The surface this antibody Fv covers is a mostly hydrophobic helix face edged with charged residues, together with the loop and short helical turn that follow it. It belongs to 4-oxalocrotonate tautomerase from Spirochaetota.

Target sequence: MPVIRISMAPTNAEVKKELIERVTAEAIAVTGVPAIEFTTFIEEYPYDNIGRAGMTMVDYRASLSK

Starting design: VH: EVHLQQSGPELVKPGASVKMSCKTSGYIPLGTAIHWMKQSHGKSLEWIGGIILKPVVITYNQKFKVRATLTVGRSSSTAYMDLRSLTSEDSAVYYCVRQDNLTEELTMVWGAGTTVTVSS VL: DIVLTQSPGSLTVSLGQRATISCRASESYTIFGYTFMHWYQQKPGQSPKLLIYRVSNLAFGIPARFNGSGSGTDFALTINPVEADDVATYFCQQFKNGTYTFGGGTKLEIK

A model of the two together, with the target as the first chain:
């Protein structure tokens, strides 16, 4: 069973639905594997759980306004 | 139950283009594709390309890629194939085929075919 | 690219006998345990119809006297017993890396 993992900041359900659908459709077209075999995890992390350049995303974004 | 309705026969001159349609009935699950197959009289089948209806993903046989364009209508229930720069070698029956890609049980439903005749 | 070689090109059998049609692929293809080798039946004047999918699975409504087998590059369709309704041309078809390839066909006739 192929697994697709997408780690990201939180977003709305419509964006997540469309992302799952589009990624799965491309995978079907390339591999021939039916949709039922694909499990997609969207792993949402609060900004305090995401790091960039050694900073949390909260701190990183704040650094851009300087 | 799935039905496919293909557009009627075409008589065209060399160098012309033809645009064929294929309408599918019923619910369209994720990954449902329409494929286009060519069969010249007395010969085997050739795959031209396929289009996943929703979301749209298109794959072409490299042999046909420069002359064929696959599209789908706004409702996602009608697929089209535009075949350009026709020669006498393009005279054939063109089938559309619906492939449901949801489960491991494969479903392939063939249309009745569109006959294209390229006059010399 | 992929070439599917069917043999024989035509086959004549008596009712009740066994018919075996072979399909050899120039390259094998198996992904996540799936082998995409399919068999189609095309009766005179009709569109093709799926008989067997992924080597050995009967399509919906296909009688058990149709059997698919094989692995790697060598595949076969067996019809046993052959009935009058089986007069048709049979095609194998492989999917590999986004593309579809058909064999040249085998015409089955009843003696």
């Amino acid at each position: 069973m192929p697994v697709i993992r997408i780690s990201m900041a939180p977003t709305n359900a419509e964006v997540k639905k469309e992302l799952i659908e589009r990624v799965t459709a491309e995978a079907i077209a390339v591999t021939g594997v039916p949709a039922i075999e694909f499990t997609t995890f969207i792993e949402e992390y609060p900004y305090d759980n995401i790091g960039r350049a050694g900073m949390t995303m909260v701190d990183y974004r704040a650094s851009l306004s300087k | 139950e799935v039905h496919l309705q293909q557009s009627g026969p075409e008589l065209v001159k060399p160098g012309a283009s033809v645009k064929m349609s294929c309408k599918t009935s019923g619910y369209i699950p994720l990954g449902t594709a329409i494929h286009w197959m060519k069969q010249s009289h007395g010969k085997s089948l050739e795959w031209i390309g396929g289009i996943i209806l929703k979301p749209v993903v298109i794959t072409y046989n490299q042999k046909f890629k420069v002359r064929a364009t696959l599209t789908v209508g706004r409702s996602s229930s009608t697929a089209y194939m535009d075949l350009r720069s026709l020669t006498s070698e393009d005279s054939a029956v063109y089938y559309c085929v619906r492939q449901d890609n949801l489960t491991e049980e494969l479903t392939m439903v063939w249309g009745a075919g569109t006959t294209v005749t390229v006059s010399s | 690219d992929i070439v599917l070689t069917q043999s024989p090109g035509s086959l004549t059998v008596s009712l009740g006998q066994r018919a075996t049609i072979s399909c050899r692929a120039s390259e094998s293809y198996t992904i996540f345990g799936y082998t995409f080798m399919h068999w189609y039946q095309q009766k005179p004047g009709q569109s093709p119809k799926l008989l067997i999918y992924r080597v050995s699975n009967l399509a919906f409504g296909i009688p058990a006297r149709f059997n698919g087998s094989g692995s790697g590059t060598d595949f076969a369709l067996t019809i046993n017993p052959v009935e009058a309704d089986d007069v048709a041309t049979y095609f194998c078809q492989q999917f590999k890396n986004g593309t579809y390839t058909f064999g040249g066909g085998t015409k089955l006739e009843i003696k």

At the outset, VH lies along the helix and pairs with the backbone at Ala35 and Ile36, while VL gathers around the stretch from Val30 to Glu37. Binder residues carry a VH or VL label, unlabelled residues are the target's, and numbering runs sequentially along each chain.

Each mutant is built on the best design so far, called the template. All structures and outcomes come from computation, and none has been measured in an experiment.

## Mutant 1: charges in VL

It would seem that VL Phe36Asp/Asn97Arg leaves predicted affinity higher. VL Asp36 gives up the ring's packing on Gly32, and VL Arg97 only grazes Val30, as the asparagine did. Nearby, VL Arg54 gains a hydrogen bond to the Gly32 backbone and settles against Pro34, while VL Tyr29 loses its bond to Thr31. Removing the ring may give a polar partner access to the loop. This mutant becomes the template.

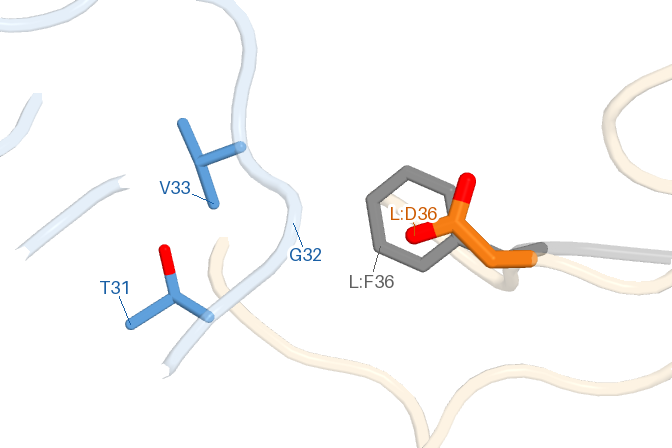
VL Phe36Asp beside Thr31, Gly32 and Val33, with the old side chain in gray, the new one in orange and target residues in blue. The close-ups each come from a single predicted structure, whose polar contacts are dashed; some don't hold up in repeat predictions, and the text doesn't count them.

## Mutant 2: around the helical turn

Introduce VH Leu102Lys with VL Tyr34Trp and what you get is a steep decline in predicted binding. The mutant cannot be placed reliably on the target. In the template, VL Tyr34 rests on Val33, Pro34 and Glu37 and hydrogen-bonds to that glutamate. Tryptophan is bulkier and lacks the hydroxyl, which may matter, though the lysine could also contribute.

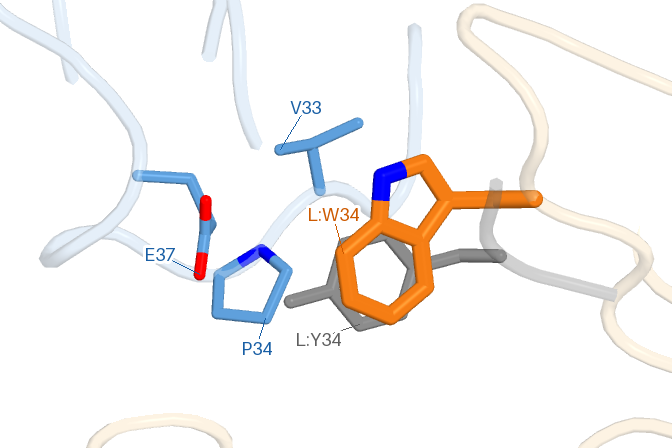
VL Tyr34Trp with Val33, Pro34 and Glu37.

## Mutant 3: near Ile28

In our computational screen, VH Gly31Ala/Asn101Glu is predicted to weaken binding greatly, and no dependable complex emerges. The template's VH Gly31 just reaches Ile28, while VH Asn101 hydrogen-bonds to the backbone at Gly32 and Ala35. A glutamate side chain cannot donate a hydrogen bond and may sit badly near backbone carbonyls, but neither swap is tested alone.

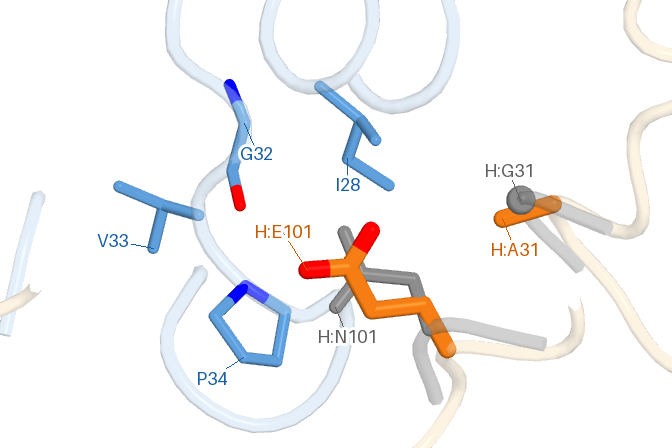
VH Gly31Ala/Asn101Glu with Ile28, Gly32, Val33 and Pro34.

## Mutant 4: across helix and loop

Our calculations indicate that VH Leu30Lys/Ile52Tyr/Leu102Val with VL Asp36Phe disfavors complex formation. VH Lys30 trades contact with Thr24 for a salt bridge to Glu21, and VH Val102 keeps the backbone pairing. However, VH Tyr52 holds Ala29 while losing Ala25 and Ile28, and with the VL ring restored, VL Arg54 lets go of Gly32 and Pro34. These losses seem to outweigh the salt bridge.

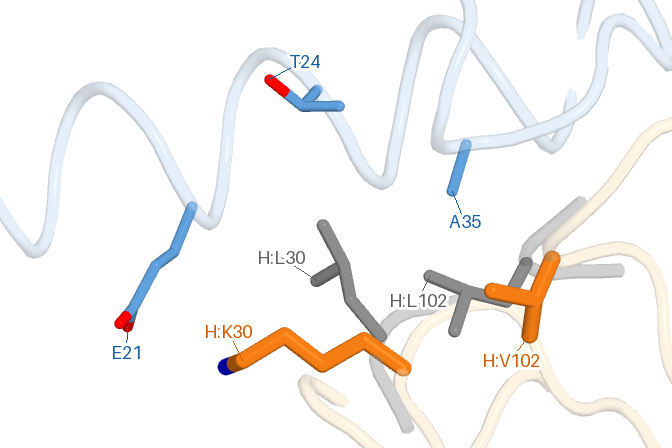
VH Leu30Lys/Leu102Val with Glu21, Thr24 and Ala35.

## Mutant 5: beside Val30

If VL Phe95Trp/Gly98Val is made, the binder is expected to bind far worse. With no trustworthy structure for the mutant, the clues come from the template, where VL Phe95 lies against Val30, Thr31 and Gly32, and VL Gly98 pairs backbone to backbone with Val30. Such a close approach may leave little room for larger side chains.

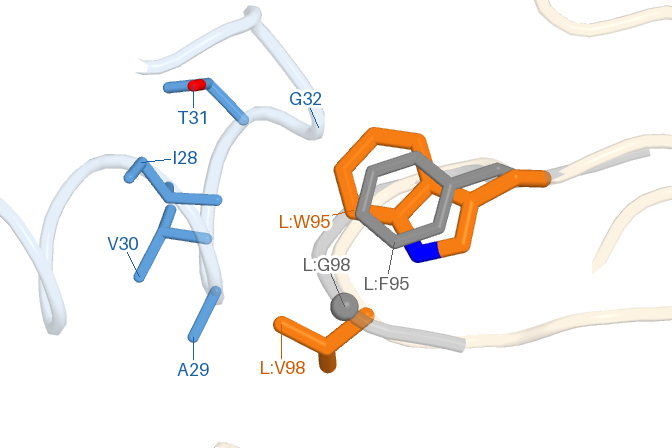
VL Phe95Trp/Gly98Val with the target from Ile28 to Gly32.

## Mutant 6: valine and proline in VH

Under the VH Ile52Val/Leu102Pro variant, the modelled interaction is strongly disfavored, and the binder finds no convincing position. VH Leu102 normally pairs with the backbone of Ala35 and Ile36. Valine preserved that pairing, but proline lacks an amide hydrogen and may disrupt it. Shortening VH Ile52 could also loosen its hold on the helix.

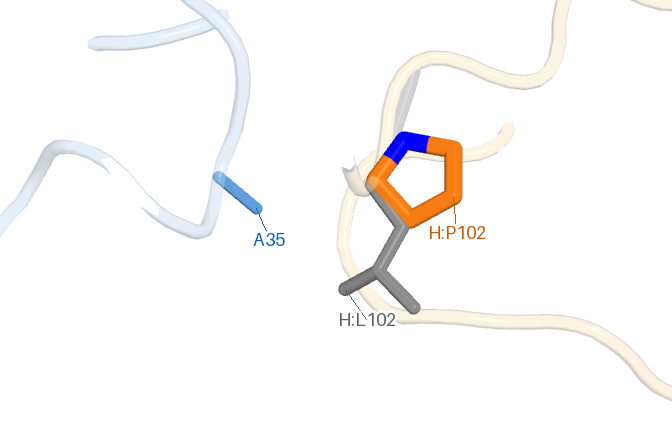
VH Leu102Pro beside Ala35.

## Mutant 7: rings facing the helix

It would seem that VH Gly31Tyr/Ile52Phe raises computed affinity. Where glycine hardly reached Ile28, VH Tyr31 spreads over Glu21, Thr24, Ala25, Ile28 and Ala35. VH Phe52 keeps the isoleucine's partners, Ala25, Ile28 and Ala29.

Small target side chains probably leave room for a broad ring, although the two swaps share the credit. VH Asn101 gains packing on Ile28 but loses its bond to Gly32, while VH Leu30 slips off Thr24 and VH Val57 off Ala29. Both swaps enter the template.

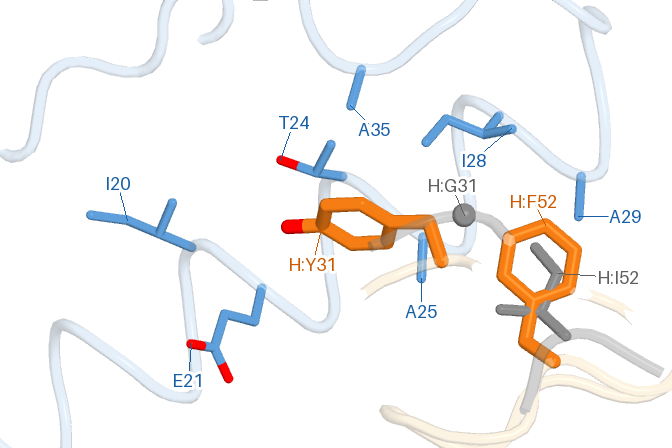
VH Gly31Tyr/Ile52Phe with Glu21, Thr24, Ala25, Ile28, Ala29 and Ala35.

## Mutant 8: around Thr31 and Gly32

Introduce VL Asp36Ile/Phe95Tyr and what you get is no real shift in predicted binding. VL Ile36 skims the loop much as aspartate did. VL Tyr95 adds a hydrogen bond to the Ala29 backbone but no longer presses on Val30, and the bonds from VH Leu102 to Ala35 and VL Arg54 to Gly32 disappear. Gains and losses appear to cancel, and the template stays.

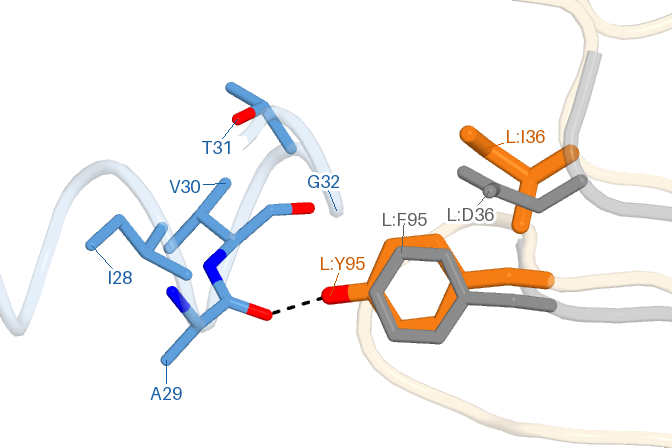
VL Asp36Ile/Phe95Tyr with the target from Ile28 to Gly32.

## Mutant 9: the VH rings and beyond

In our screen, VH Tyr31Phe/Phe52Ala/Glu104Asp with VL Ile31Met is predicted to weaken binding sharply. No reliable complex is available to explain it. A likely cost is that alanine cannot fill the space VH Phe52 occupies over Ala25, Ile28 and Ala29, but the other, more conservative swaps cannot be cleared.

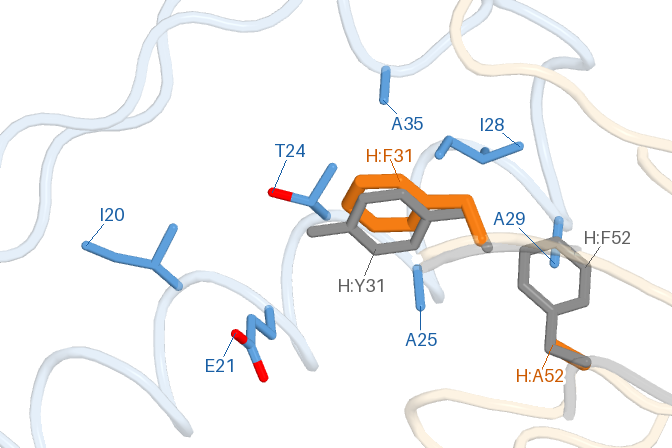
VH Tyr31Phe/Phe52Ala laid onto the template's pose, with Glu21, Thr24, Ala25, Ile28 and Ala29.

## Mutant 10: a leucine and a reshuffle of charge

Our calculations indicate that VH Val57Leu/Glu105Arg with VL Asp36Asn/Arg97Asn favors complex formation. VL Asn36 takes over from VL Arg54 in hydrogen-bonding to the Gly32 backbone, plausibly because its amide can donate where aspartate cannot.

VH Leu57 keeps Ala25 and Glu26, VH Arg105 makes no lasting target contact, and the restored VL Asn97 remains at the fringe of Val30. The contacts therefore explain the gain only in part. All these swaps join the template.

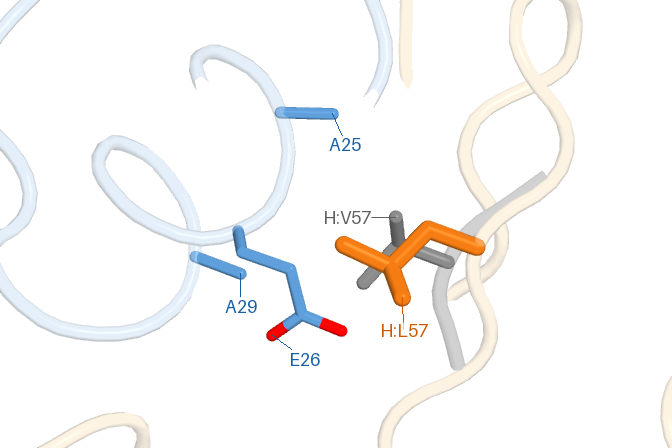
VH Val57Leu with Ala25, Glu26 and Ala29.

## Mutant 11: leucine and serine for rings

If VH Tyr31Leu and VL Phe95Ser are made, the binder is predicted to bind much worse. VH Leu31 retains Thr24, Ala25 and Ile28 but misses Glu21 and Ala35, and VL Ser95 loses the ring's hold on Val30, Thr31 and Gly32. New hydrogen bonds from VL Asn36 and VL Arg54 to the loop backbone apparently cannot replace that packing.

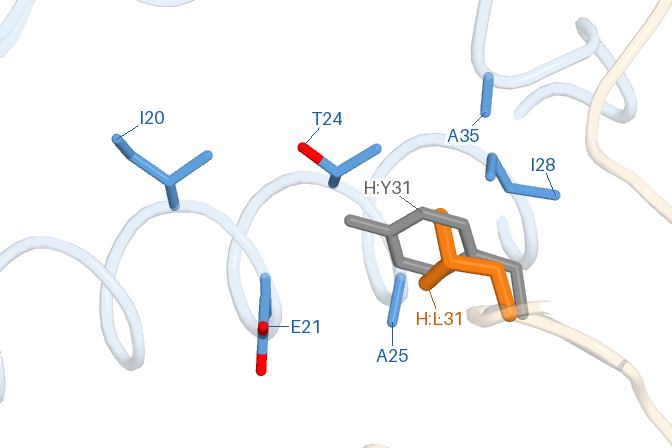
VH Tyr31Leu with Glu21, Thr24, Ala25, Ile28 and Ala35.

## Mutant 12: glycine and aspartate in VH

Under the VH Pro55Gly/Thr103Asp variant, the computed interaction is heavily disfavored. VH Pro55 sits against Glu21, Arg22 and Ala25, and glycine abandons that patch. VH Tyr31 also loses Glu21, VH Phe52 loses Ile28 and VH Leu102 loses its bond to Ala35, suggesting a wider loosening despite new contact between VH Leu106 and Pro34. VH Asp103 stays marginal, though its charge may count.

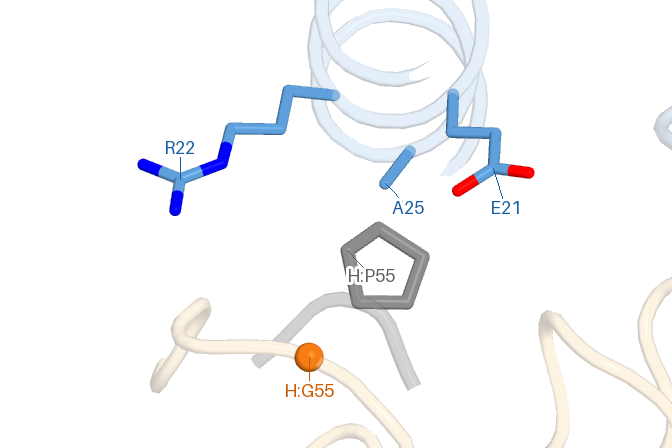
VH Pro55Gly with Glu21, Arg22 and Ala25.

## Mutant 13: isoleucine at the helix, serine at the loop

It would seem that VH Pro55Ile with VL Phe95Ser leaves predicted affinity lower. VH Ile55 keeps Glu21 and Ala25 but drops Arg22, and VH Tyr31 comes away from Glu21. VL Ser95 again fails to engage, with the same compensating bonds as in mutant 11. The repeat points to a need for the VL ring, without isolating it.

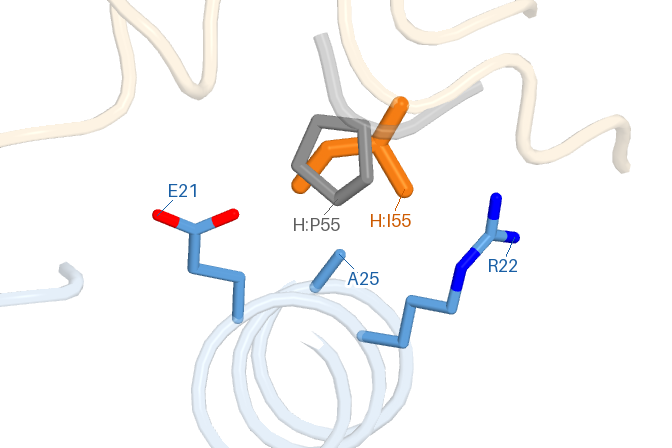
VH Pro55Ile with Glu21, Arg22 and Ala25.

## Mutant 14: tyrosines in both chains

Introduce VH Tyr31Asn with VL Ile31Thr/Tyr34Trp/Arg54His and what you get is a large fall in modelled binding. The binder's placement becomes uncertain. Asparagine probably cannot cover the helix as VH Tyr31 does, threonine offers Thr31 less nonpolar surface, and VL Tyr34Trp again removes the hydroxyl near Glu37. Any of the swaps could contribute.

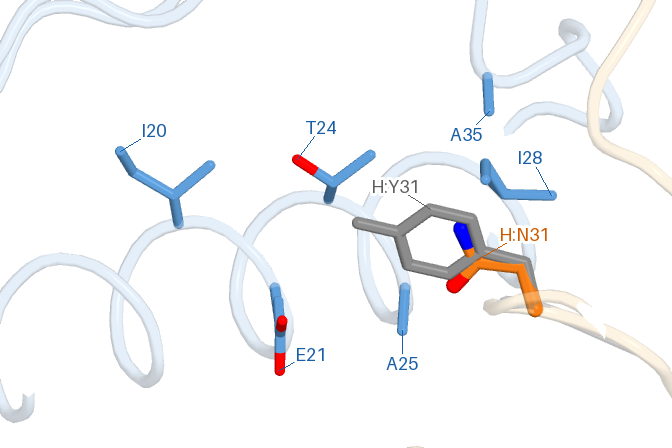
VH Tyr31Asn with Glu21, Thr24, Ala25, Ile28 and Ala35.

## Mutant 15: revisiting starting residues

In our screen, VH Tyr31Gly/Phe52Ile/Leu57Val with VL Asn36Phe is predicted to weaken binding severely. VH Gly31 leaves the tyrosine's patch almost bare, and VH Ile52 holds only Ala29, while VH Val57 keeps the leucine's partners. VL Phe36 lies against Gly32 and Val33 but cannot supply the hydrogen bond. The result fits the gains in mutants 7 and 10, which it largely undoes.

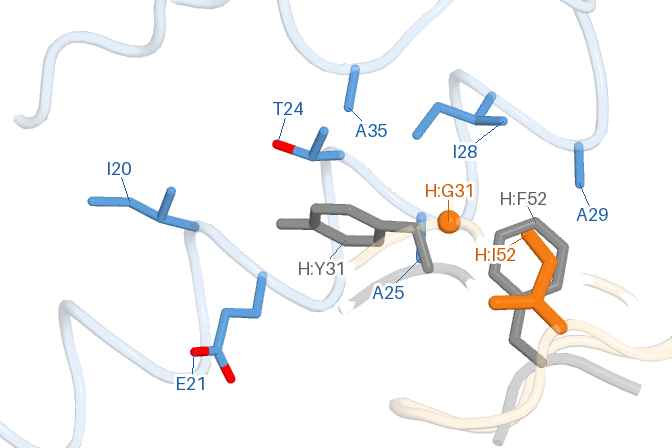
VH Tyr31Gly/Phe52Ile with Glu21, Thr24, Ala25, Ile28, Ala29 and Ala35.

## Mutant 16: histidine and tryptophan

Our calculations indicate that VH Leu57His with VL Asn97Trp is roughly neutral toward complex formation. VH His57 keeps the leucine's packing and adds a hydrogen bond to Glu26, and VL Trp97 makes fuller contact with Val30. Meanwhile VH Pro55 loses Ala25 and VH Leu102 loses its bond to Ala35, perhaps offsetting the additions. Neither swap is kept.

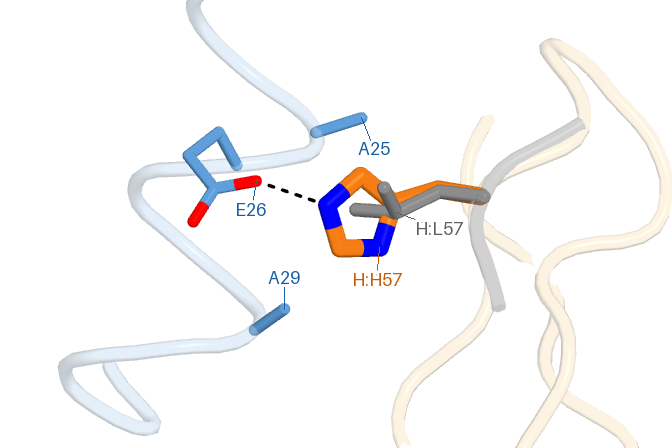
VH Leu57His with Ala25, Glu26 and Ala29.

## Mutant 17: phenylalanine and aspartate

If VH Leu57Phe and VL Tyr29Asp are made, the binder is expected to bind worse. VH Phe57 keeps Glu26 but shifts from Ala25 to Ala29, and VL Asp29 loses the tyrosine's light touch on Val30 and Thr31. VL Arg54 regains its bond to Gly32. These modest changes do not clearly explain the decline, and the template stands.

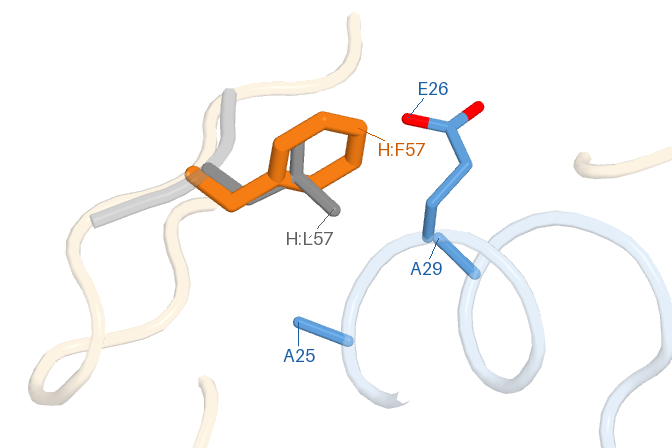
VH Leu57Phe with Ala25, Glu26 and Ala29.

## What this target wants

The best design is mutant 10, which differs from the start by VH Gly31Tyr/Ile52Phe/Val57Leu/Glu105Arg and VL Phe36Asn. It is predicted to bind far better than the starting design, with moderate confidence in the modelled interface.

Final design: VH: EVHLQQSGPELVKPGASVKMSCKTSGYIPLYTAIHWMKQSHGKSLEWIGGIFLKPVLITYNQKFKVRATLTVGRSSSTAYMDLRSLTSEDSAVYYCVRQDNLTERLTMVWGAGTTVTVSS VL: DIVLTQSPGSLTVSLGQRATISCRASESYTIFGYTNMHWYQQKPGQSPKLLIYRVSNLAFGIPARFNGSGSGTDFALTINPVEADDVATYFCQQFKNGTYTFGGGTKLEIK

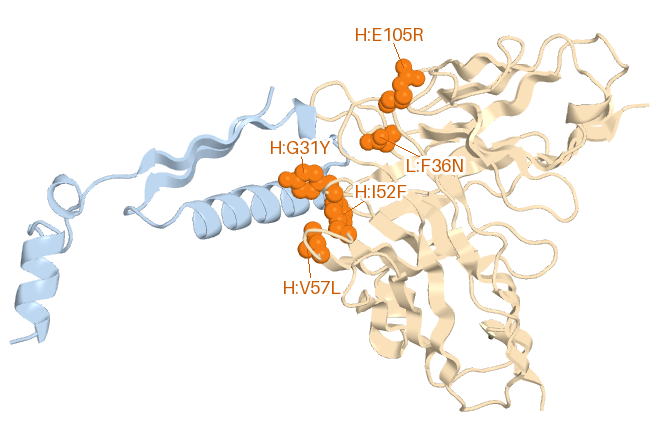
The whole final complex, with the target in pale blue, the binder in pale orange and side chains that differ from the start as orange spheres.

Along the helix, the predictions favor broad, largely nonpolar coverage of Ala25, Ile28 and their neighbours: rings at VH Tyr31 and VH Phe52, supported by VH Pro55 and a medium-sized side chain such as VH Leu57. At the loop and turn, they favor phenylalanine or tyrosine at VL position 95, and VL Tyr34 beside Glu37. Exposed target backbone is met by hydrogen bonds from the VL Asn36 side chain and the main chains of VH Asn101, VH Leu102 and VL Gly98.

Because the swaps came in groups, each preference is an inference. With that caution, the predictions argue against shrinking the central rings, placing glycine at VH position 55, restoring phenylalanine at VL position 36 or using tryptophan at VL position 34. Where the backbones pair, they favor avoiding glutamate at VH position 101, proline at VH position 102 and added bulk around VL Gly98.